The target was an HTH marR-type domain-containing protein from Streptococcus.

Target sequence: MFEEWLAMHQKHEQIKMKLENFFLKQGVNLNTYTVCYILKDQPNLELRVTELSQKLGLSTSATSRLATKMEAETGFVRREICEEDNRALYIVLTAEGKQFLEEGELKVHELLAHQDL

Starting minibinder sequence: PPPPSGPPTPAQRARRRPRRRRLREYDDKAAYFDERYGDEAFGPLDALYDQLMAADIDSEEFDSLLDELYEELEYLLEEEERRRAA

Backbone model:
Amino acid sequence: MFEEWLAMHQKHEQIKMKLENFFLKQGVNLNTYTVCYILKDQPNLELRVTELSQKLGLSTSATSRLATKMEAETGFVRREICEEDNRALYIVLTAEGKQFLEEGELKVHELLAHQDL
Amino acid sequence: PPPPSGPPTPAQRARRRPRRRRLREYDDKAAYFDERYGDEAFGPLDALYDQLMAADIDSEEFDSLLDELYEELEYLLEEEERRRAA
């Protein structure tokens, strides 16, 4: 029913705002953490930009812009093109990105533990 | 039947290299625009970008889509520069 959807949406927005505020205080974007978190569980720590966009819920274009900014500003990911398979743009988690995840892991866990997920 | 995995031919590399360079340059420029001016007008570019990602890099369609992307992005940049100069 629509009421149940609305309740779920409102809870999602509340939790999202808390995470955004937490990461803003850390000087980073929530999407930066989210990209690193998604990539950490992938084979070779990488995904095609189209696959990453689906997991983020962003357009492929927006995902490419995000990854480009992350590469330039943080070094937490890098963009990789396979010369043999021309059409795939891959986003790869770096060692720096992995360390960033490890540093935030406990605090993010504590924040989410209070949200009754 | 297609594609054995294998390295591209020299002719394929020569065709693909400038197209890959143009794509990377587009992504850099779009990220710069997004960073400085915000991303509200990227809606039309999203559809074109999806078409580009689906296109064969060896096709003329790939270059045409890149040309369209650059044209639309340059239009957005010029429009935003006029707004900020006002």
């Amino acid at each position: 029913m629509f009421e149940e959807w609305l309740a779920m949406h409102q809870k999602h927005e509340q939790i999202k705002m808390k995470l955004e505020n937490f990461f803003l205080k850390q000087g980073v974007n929530l999407n930066t953490y989210t990209v690193c978190y998604i990539l950490k569980d992938q084979p070779n720590l990488e995904l095609r930009v189209t696959e990453l966009s689906q997991k983020l819920g962003l357009s492929t274009s927006a995902t490419s812009r995000l990854a480009t900014k992350m590469e330039a500003e943080t070094g937490f990911v890098r963009r990789e093109i396979c010369e043999e398979d021309n059409r795939a743009l891959y986003i790869v988690l770096t060692a720096e990105g992995k360390q960033f995840l490890e540093e935030g892991e406990l605090k993010v866990h504590e924040l989410l533990a209070h949200q009754d997920l | 039947p297609p594609p054995p995995s294998g390295p591209p031919t020299p002719a394929q590399r020569a065709r693909r290299r400038p197209r890959r360079r143009r794509l990377r340059e587009y992504d850099d420029k779009a990220a710069y625009f997004d960073e400085r001016y915000g991303d509200e007008a990227f809606g039309p570019l999203d559809a074109l970008y999806d078409q580009l990602m689906a296109a064969d890099i060896d096709s003329e369609e790939f270059d045409s889509l890149l040309d369209e992307l650059y044209e639309e992005l340059e239009y957005l940049l010029e429009e935003e520069e006029r707004r900020r100069a006002a």

Nothing was measured in the laboratory: every structure and effect described here was a computed prediction.

The first variant combined p.Arg24Gln and p.Phe42Lys. In the binder's second helix, Arg24 formed a salt bridge with target Glu71 and lay against target Arg79, while Phe42, in the third helix, rested on target Arg65. The pair was predicted to be strongly deleterious. No reliable pose emerged, although a lysine near target Arg65 might have been repelled.

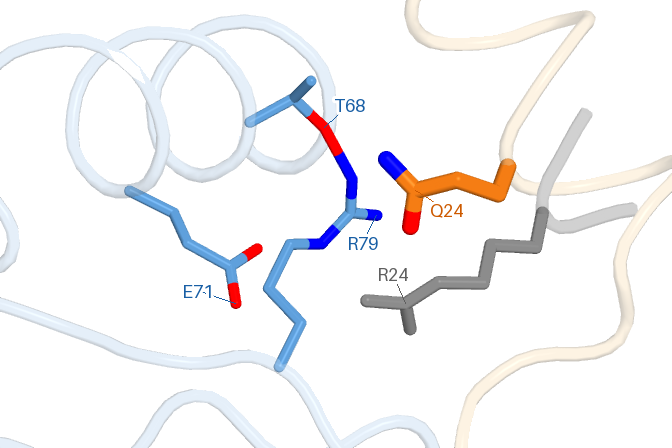
Binder p.Arg24Gln is shown with target Thr68, Glu71 and Arg79, with the old side chain gray, the new one orange and target residues blue. Here and below, any dashes link polar atoms that lie close in one sampled model; a bond that most other predictions lack is treated as absent in the text.

The starting design next received p.Ser5Gly, p.Asp27Leu and p.Asp58Asn. Binder Asp27, in the second helix, hydrogen-bonded to target Ser64; the two loop residues had no steady contacts. Predicted binding was improved, and this variant became the template, the design on which later mutations were made. Leu27 lightly touched target Ser64, Thr68, Arg79 and Leu89, and Asn58 hydrogen-bonded to target Asn86, while binder Arg24 lost its salt bridge. Leucine may have suited this partly nonpolar patch, but its contribution was not isolated.

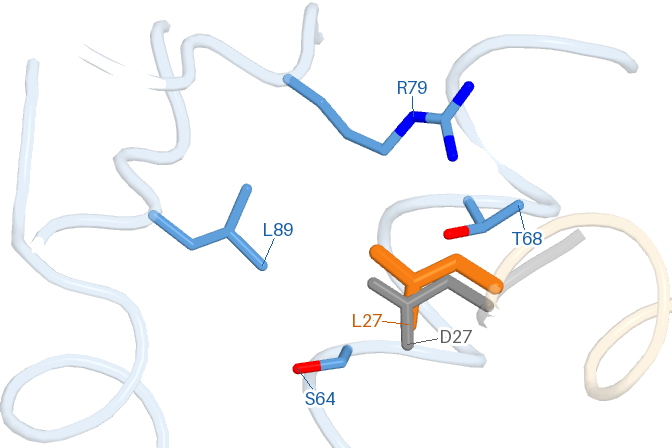
Binder p.Asp27Leu is shown with target Ser64, Thr68, Arg79 and Leu89.

Another variant carried p.Ala31Asp, p.Asp34Glu and p.Phe42Leu. Binder Ala31 sat against target Thr68, Asp34 paired with target Arg65 and Lys69, and Phe42 contacted target Arg65. The predicted effect was negative. Asp31 took a salt bridge to target Arg79 as binder Asp28 lost its own, Glu34 made only faint contacts, and Leu42 disengaged. Weakened contact around target Arg65 was a plausible cause.

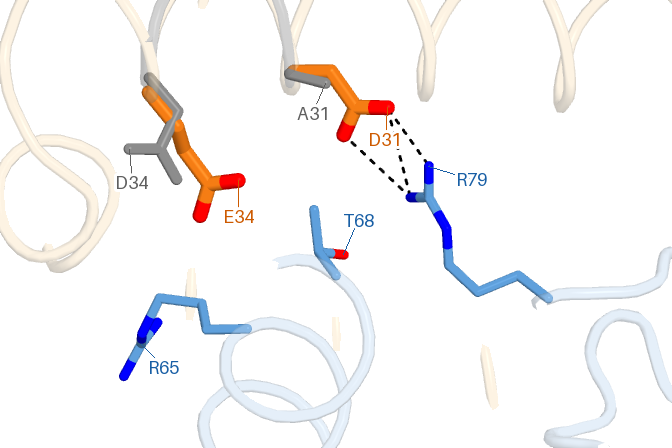
Binder p.Asp34Glu and p.Ala31Asp are shown with target Arg65, Thr68 and Arg79, with the old binder overlaid on the new pose.

The mutation p.Arg24Gln was then paired with p.Asp50Thr. Binder Arg24 now only grazed target Arg79 and Ile81, and Asp50, in the third helix, brushed target Thr60. This combination was predicted to be highly damaging. Gln24 settled against target Ile81 and Thr50 had no steady partner, small changes that did not explain the loss.

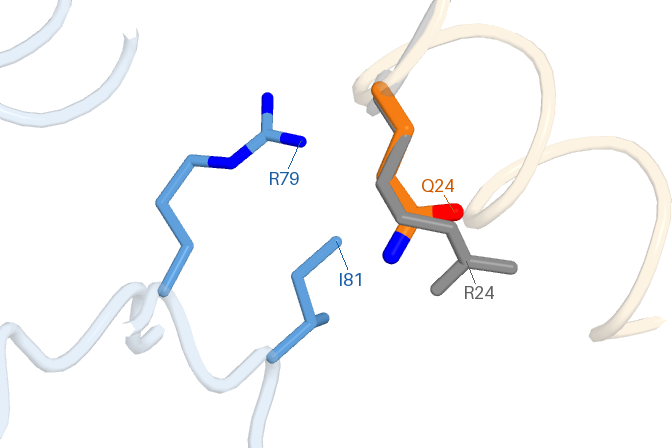
Binder p.Arg24Gln is shown with target Arg79 and Ile81.

Next came p.Pro1Val, p.Tyr49Ile and p.Met53Val. The binder's terminal proline had no steady contact. In its third helix, Tyr49 covered target Thr60, Ser61 and Ser64, hydrogen-bonding to the last, and Met53 reached target Val49 and Thr60. Predicted binding was sharply reduced. The complex could not be placed reliably; the shorter, β-branched replacements probably lacked the necessary reach, and isoleucine offered no hydroxyl.

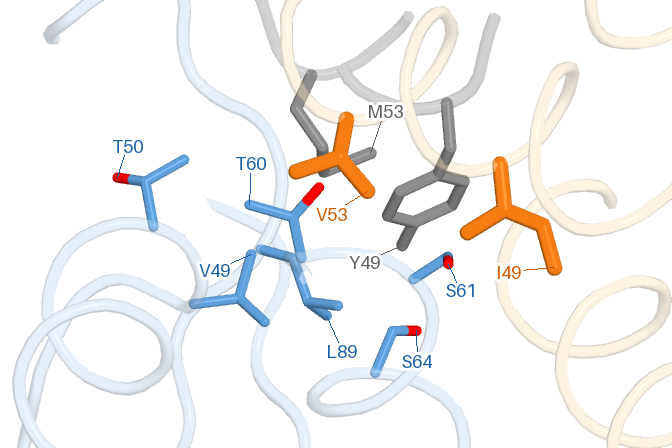
Binder p.Met53Val and p.Tyr49Ile are shown with target Val49, Thr60, Ser61 and Ser64.

With p.Glu35Ile and p.Ala55Arg, the changes fell on binder Glu35, in the second helix near the like charge of target Glu73, and Ala55, a loop residue skimming target Asn86 and Arg87. They were predicted to destabilize the complex greatly. Ile35 leaned on target Lys69, Arg55 grazed target Arg87, and binder Met53 left target Val49. Removing an acid near a lysine and adding a base near an arginine may both have been costly.

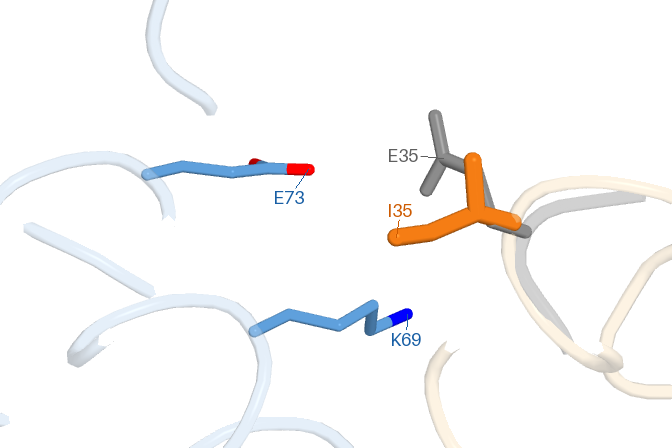
Binder p.Glu35Ile is shown with target Lys69 and Glu73.

The following variant joined p.Arg24Phe to p.Glu35Asp. Binder Arg24 lay loosely over the target's strands, and Glu35 remained near target Glu73. These mutations were predicted to be beneficial, and both entered the template. Phe24 packed against target Arg79, Ile81 and Leu89, while Asp35, though still near target Glu73, formed a salt bridge with target Lys69. The ring probably covered the nonpolar strand surface without arginine's charge repulsion, but either mutation could have contributed.

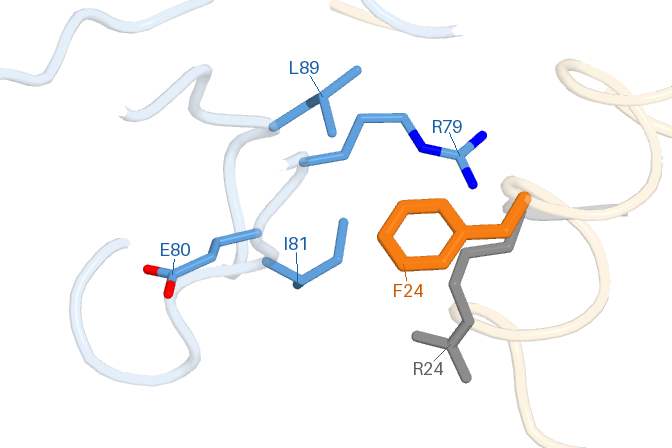
Binder p.Arg24Phe is shown with target Arg79, Ile81 and Leu89.

The template then received p.Ala31Val and p.Asp35Glu. Binder Ala31 touched target Thr68 and Lys69, and Asp35 paired with that lysine. The predicted effect was neutral, and neither was retained. Val31 additionally reached target Arg65 and Glu35 kept the salt bridge, but binder Asp34 lost its link to target Lys69, so gains and losses may have balanced.

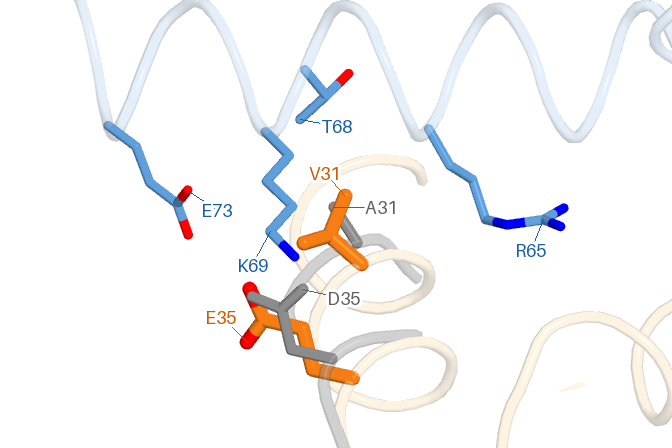
Binder p.Ala31Val and p.Asp35Glu are shown with target Arg65, Thr68, Lys69 and Glu73.

A further variant comprised p.Ala31Tyr, p.Asp39Lys and p.Asp50Ser. Binder Ala31 faced target Thr68 and Lys69; in the third helix, Asp39 paired with target Arg65 and Asp50 grazed target Thr60. Predicted binding was greatly reduced. Tyr31 extended to target Ala72 and hydrogen-bonded to target Glu73, but Lys39 scarcely met target Arg65, Ser50 disengaged, and binder Asp34 parted from target Lys69. Charge reversal beside the arginine was a likely liability.

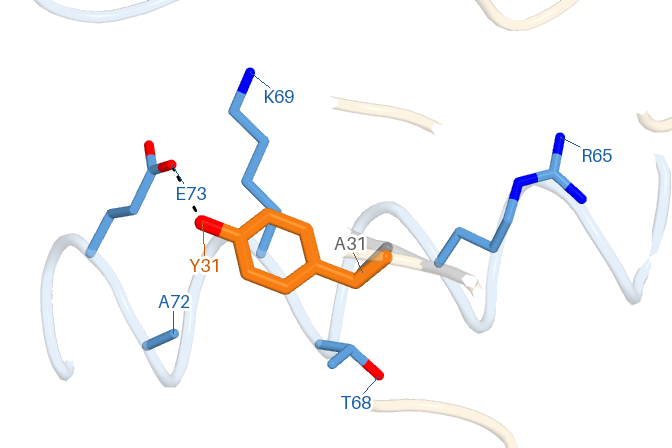
Binder p.Ala31Tyr is shown with target Thr68, Lys69, Ala72 and Glu73.

The mutations p.Leu27His and p.Asp34Trp replaced binder Leu27, now lying on target Ser64 and Thr68, and Asp34, the partner of target Arg65 and Lys69. Their predicted effect was strongly negative. His27 hydrogen-bonded to target Arg79, and Trp34 touched both basic residues without any salt bridge. Binder Ala30 and Ala31 lost contacts, suggesting that the rings disturbed the helix's fit.

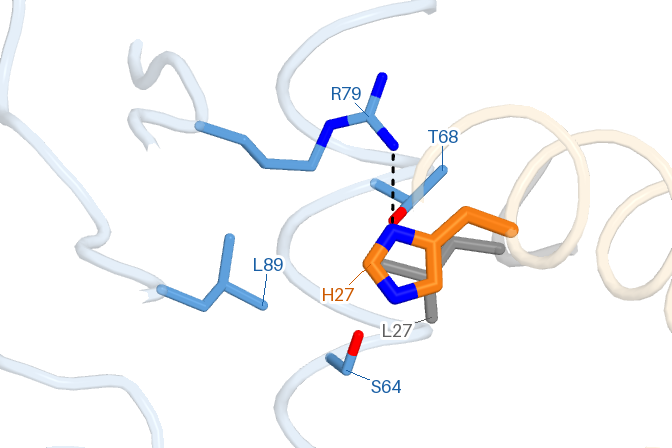
Binder p.Leu27His is shown with target Ser64, Thr68 and Arg79.

Next, p.Arg20Tyr accompanied p.Asp46Ser. Binder Arg20, in the second helix, lay along target Ile81 and paired with target Glu83; Asp46, in the third, lightly touched target Ser59 and Ser61. The variant was predicted to be severely deleterious. Tyr20 contacted the same residues and Ser46 stayed peripheral, leaving the lost salt bridge as the most visible explanation.

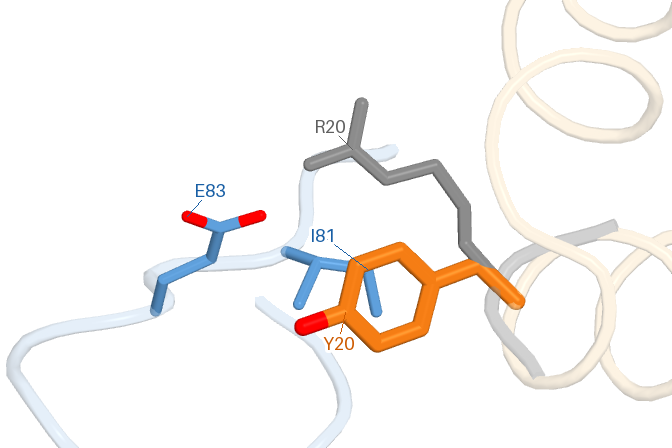
Binder p.Arg20Tyr is shown with target Ile81 and Glu83.

Another combination was p.Phe24Ala, p.Leu27Val and p.Asn58Glu. Binder Phe24 covered target Arg79, Ile81 and Leu89, Leu27 met target Ser64 and Thr68, and Asn58 rested on target Arg87. It was predicted to destabilize the complex severely. No dependable pose was found, perhaps because shrinking two neighboring hydrophobic residues hollowed out the interface.

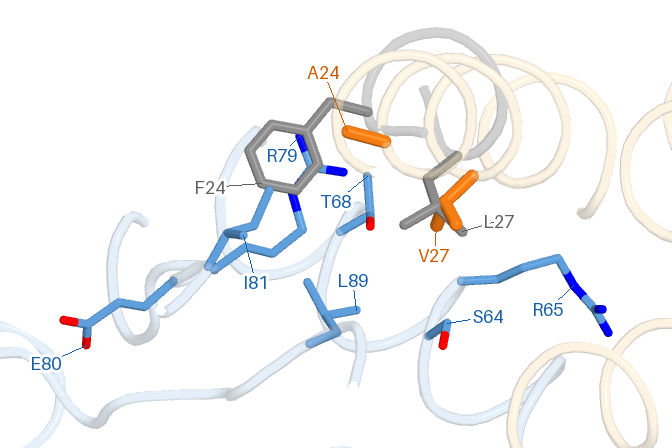
Binder p.Leu27Val and p.Phe24Ala are shown with target Ser64, Thr68, Arg79, Ile81 and Leu89.

Three binder aspartates changed in p.Asp34Glu, p.Asp39Glu and p.Asp46Phe. Asp34 paired with target Arg65 and Lys69, Asp39 paired with target Arg65, and Asp46 skimmed target Ser59 and Ser61. The set was predicted to be very damaging. Glu34 kept both salt bridges, Glu39 lost its own, and Phe46 pressed on target Ser61. A large nonpolar ring may have suited those serines poorly.

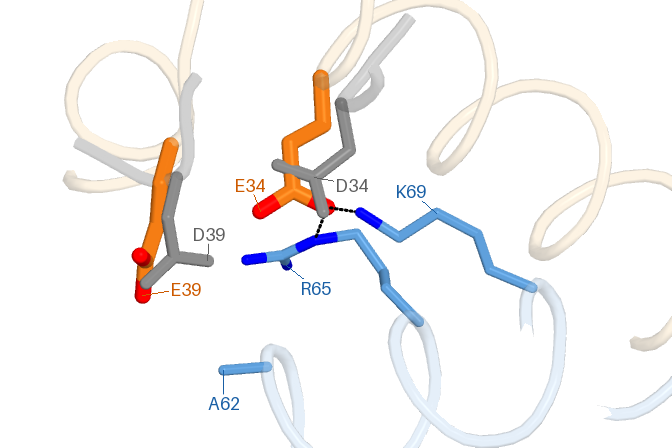
Binder p.Asp34Glu and p.Asp39Glu are shown with target Ala62, Arg65 and Lys69.

The mutations p.Ala31Val and p.Asp34Glu were then combined. Binder Ala31 contacted target Thr68 and Lys69, and Asp34 bridged target Arg65 and Lys69. Together they were predicted to be advantageous, and the variant became the template. Val31 added contact with target Arg65, while Glu34 paired with that arginine alone and binder Asp39 lost its salt bridge. Closer packing may have outweighed the lost ion pairs, although neither mutation had improved predicted binding in earlier combinations.

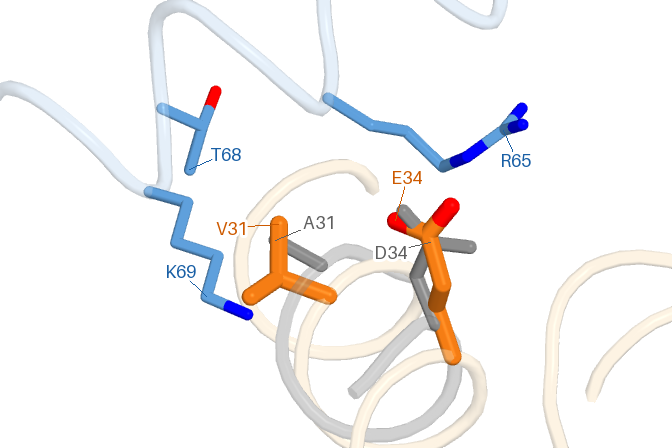
Binder p.Ala31Val and p.Asp34Glu are shown with target Arg65, Thr68 and Lys69.

In the variant with p.Pro18Arg and p.Phe42Met, the binder's loop residue Pro18 had no steady partner, whereas Phe42 lay on target Arg65. Predicted binding was essentially unchanged, and the template stood. Arg18 remained free, and Met42 preserved the contact, its long, flexible chain apparently substituting for the ring.

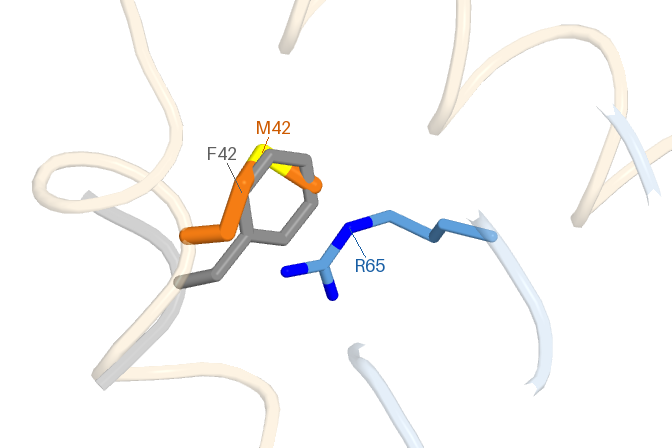
Binder p.Phe42Met is shown with target Arg65.

The pair p.Arg19Asn and p.Glu74Asp altered residues in the binder's second and fourth helices that had no lasting target contact. Both together were predicted to be tolerated, but were not kept. Neither replacement engaged the target, and a new hydrogen bond from the binder's Phe24 backbone to target Arg79 brought no evident gain.

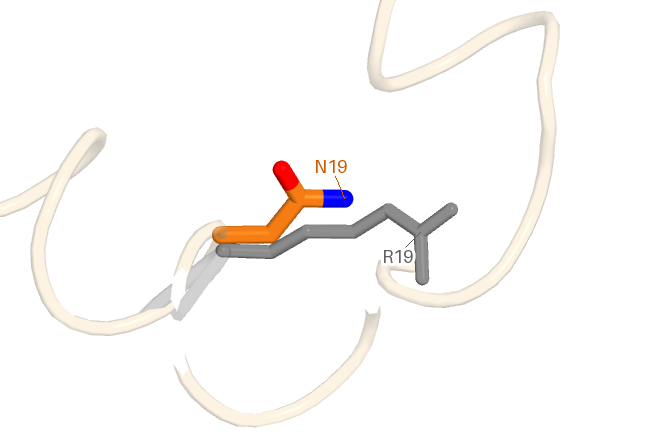
Binder p.Arg19Asn is shown, with no target residue near enough to draw.

The mutations p.Lys29Arg, p.Leu65Ile and p.Tyr75Glu affected one residue in the binder's second helix and two in its fourth, all without steady target contacts. They were predicted to be neutral and were not adopted. The new side chains also stayed clear of the target, which probably explained the result.

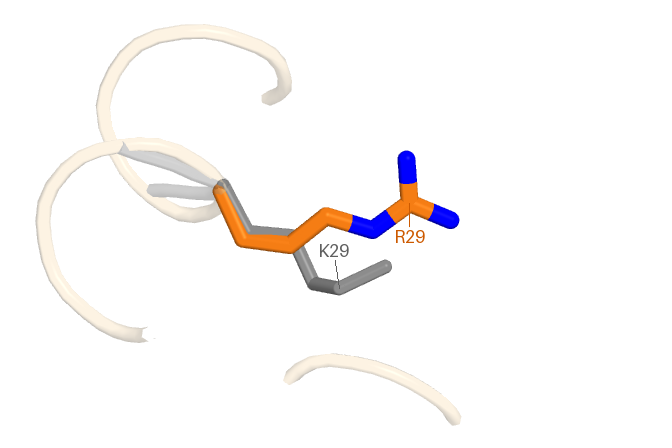
Binder p.Lys29Arg is shown, with no target residue within drawing range.

The best design overall carried p.Ser5Gly, p.Arg24Phe, p.Asp27Leu, p.Ala31Val, p.Asp34Glu, p.Glu35Asp and p.Asp58Asn. Its interface was modelled with confidence, and its predicted binding was greatly improved over the start.

Final sequence: PPPPGGPPTPAQRARRRPRRRRLFEYLDKAVYFEDRYGDEAFGPLDALYDQLMAADINSEEFDSLLDELYEELEYLLEEEERRRAA

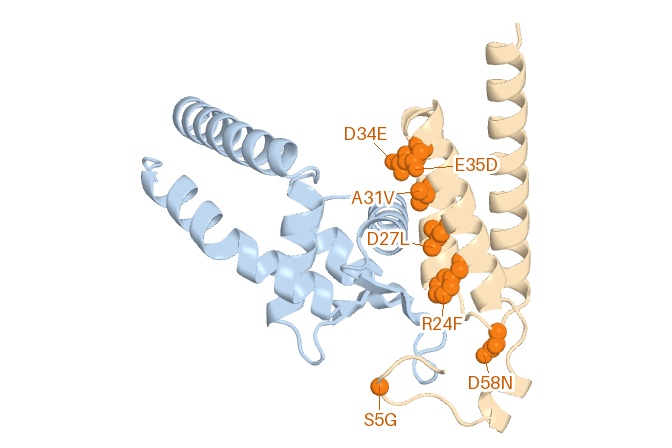
The final complex is shown with the target pale blue, the binder pale orange and the mutated side chains as orange spheres.

The predictions favored a nonpolar ridge along the binder's second helix: aromatic Phe24 on target Arg79, Ile81 and Leu89, Leu27 on target Ser64 and Thr68, and a compact residue at 31 against target Arg65, Thr68 and Lys69. Complementary charges flanked it, with binder Arg20 meeting target Glu83, and acids at binder positions 28, 34 and 35 meeting target Arg79, Arg65 and Lys69, respectively. The favored third helix offered phenylalanine or methionine at 42 to target Arg65, Asp46 to target Ser61, and the long Tyr49 and Met53 to the surface around target Thr60. The binder's loop residue Ile57 rested on target Ile81 and Asn86.

Because mutations always came in groups, the warnings were inferences. The predictions disfavored variants with shortened side chains at binder positions 24, 27, 49 and 53, glutamine at 24, lysine near target Arg65, bulky rings at 31, 34 or 46, or loss of the charge at 20 or 35.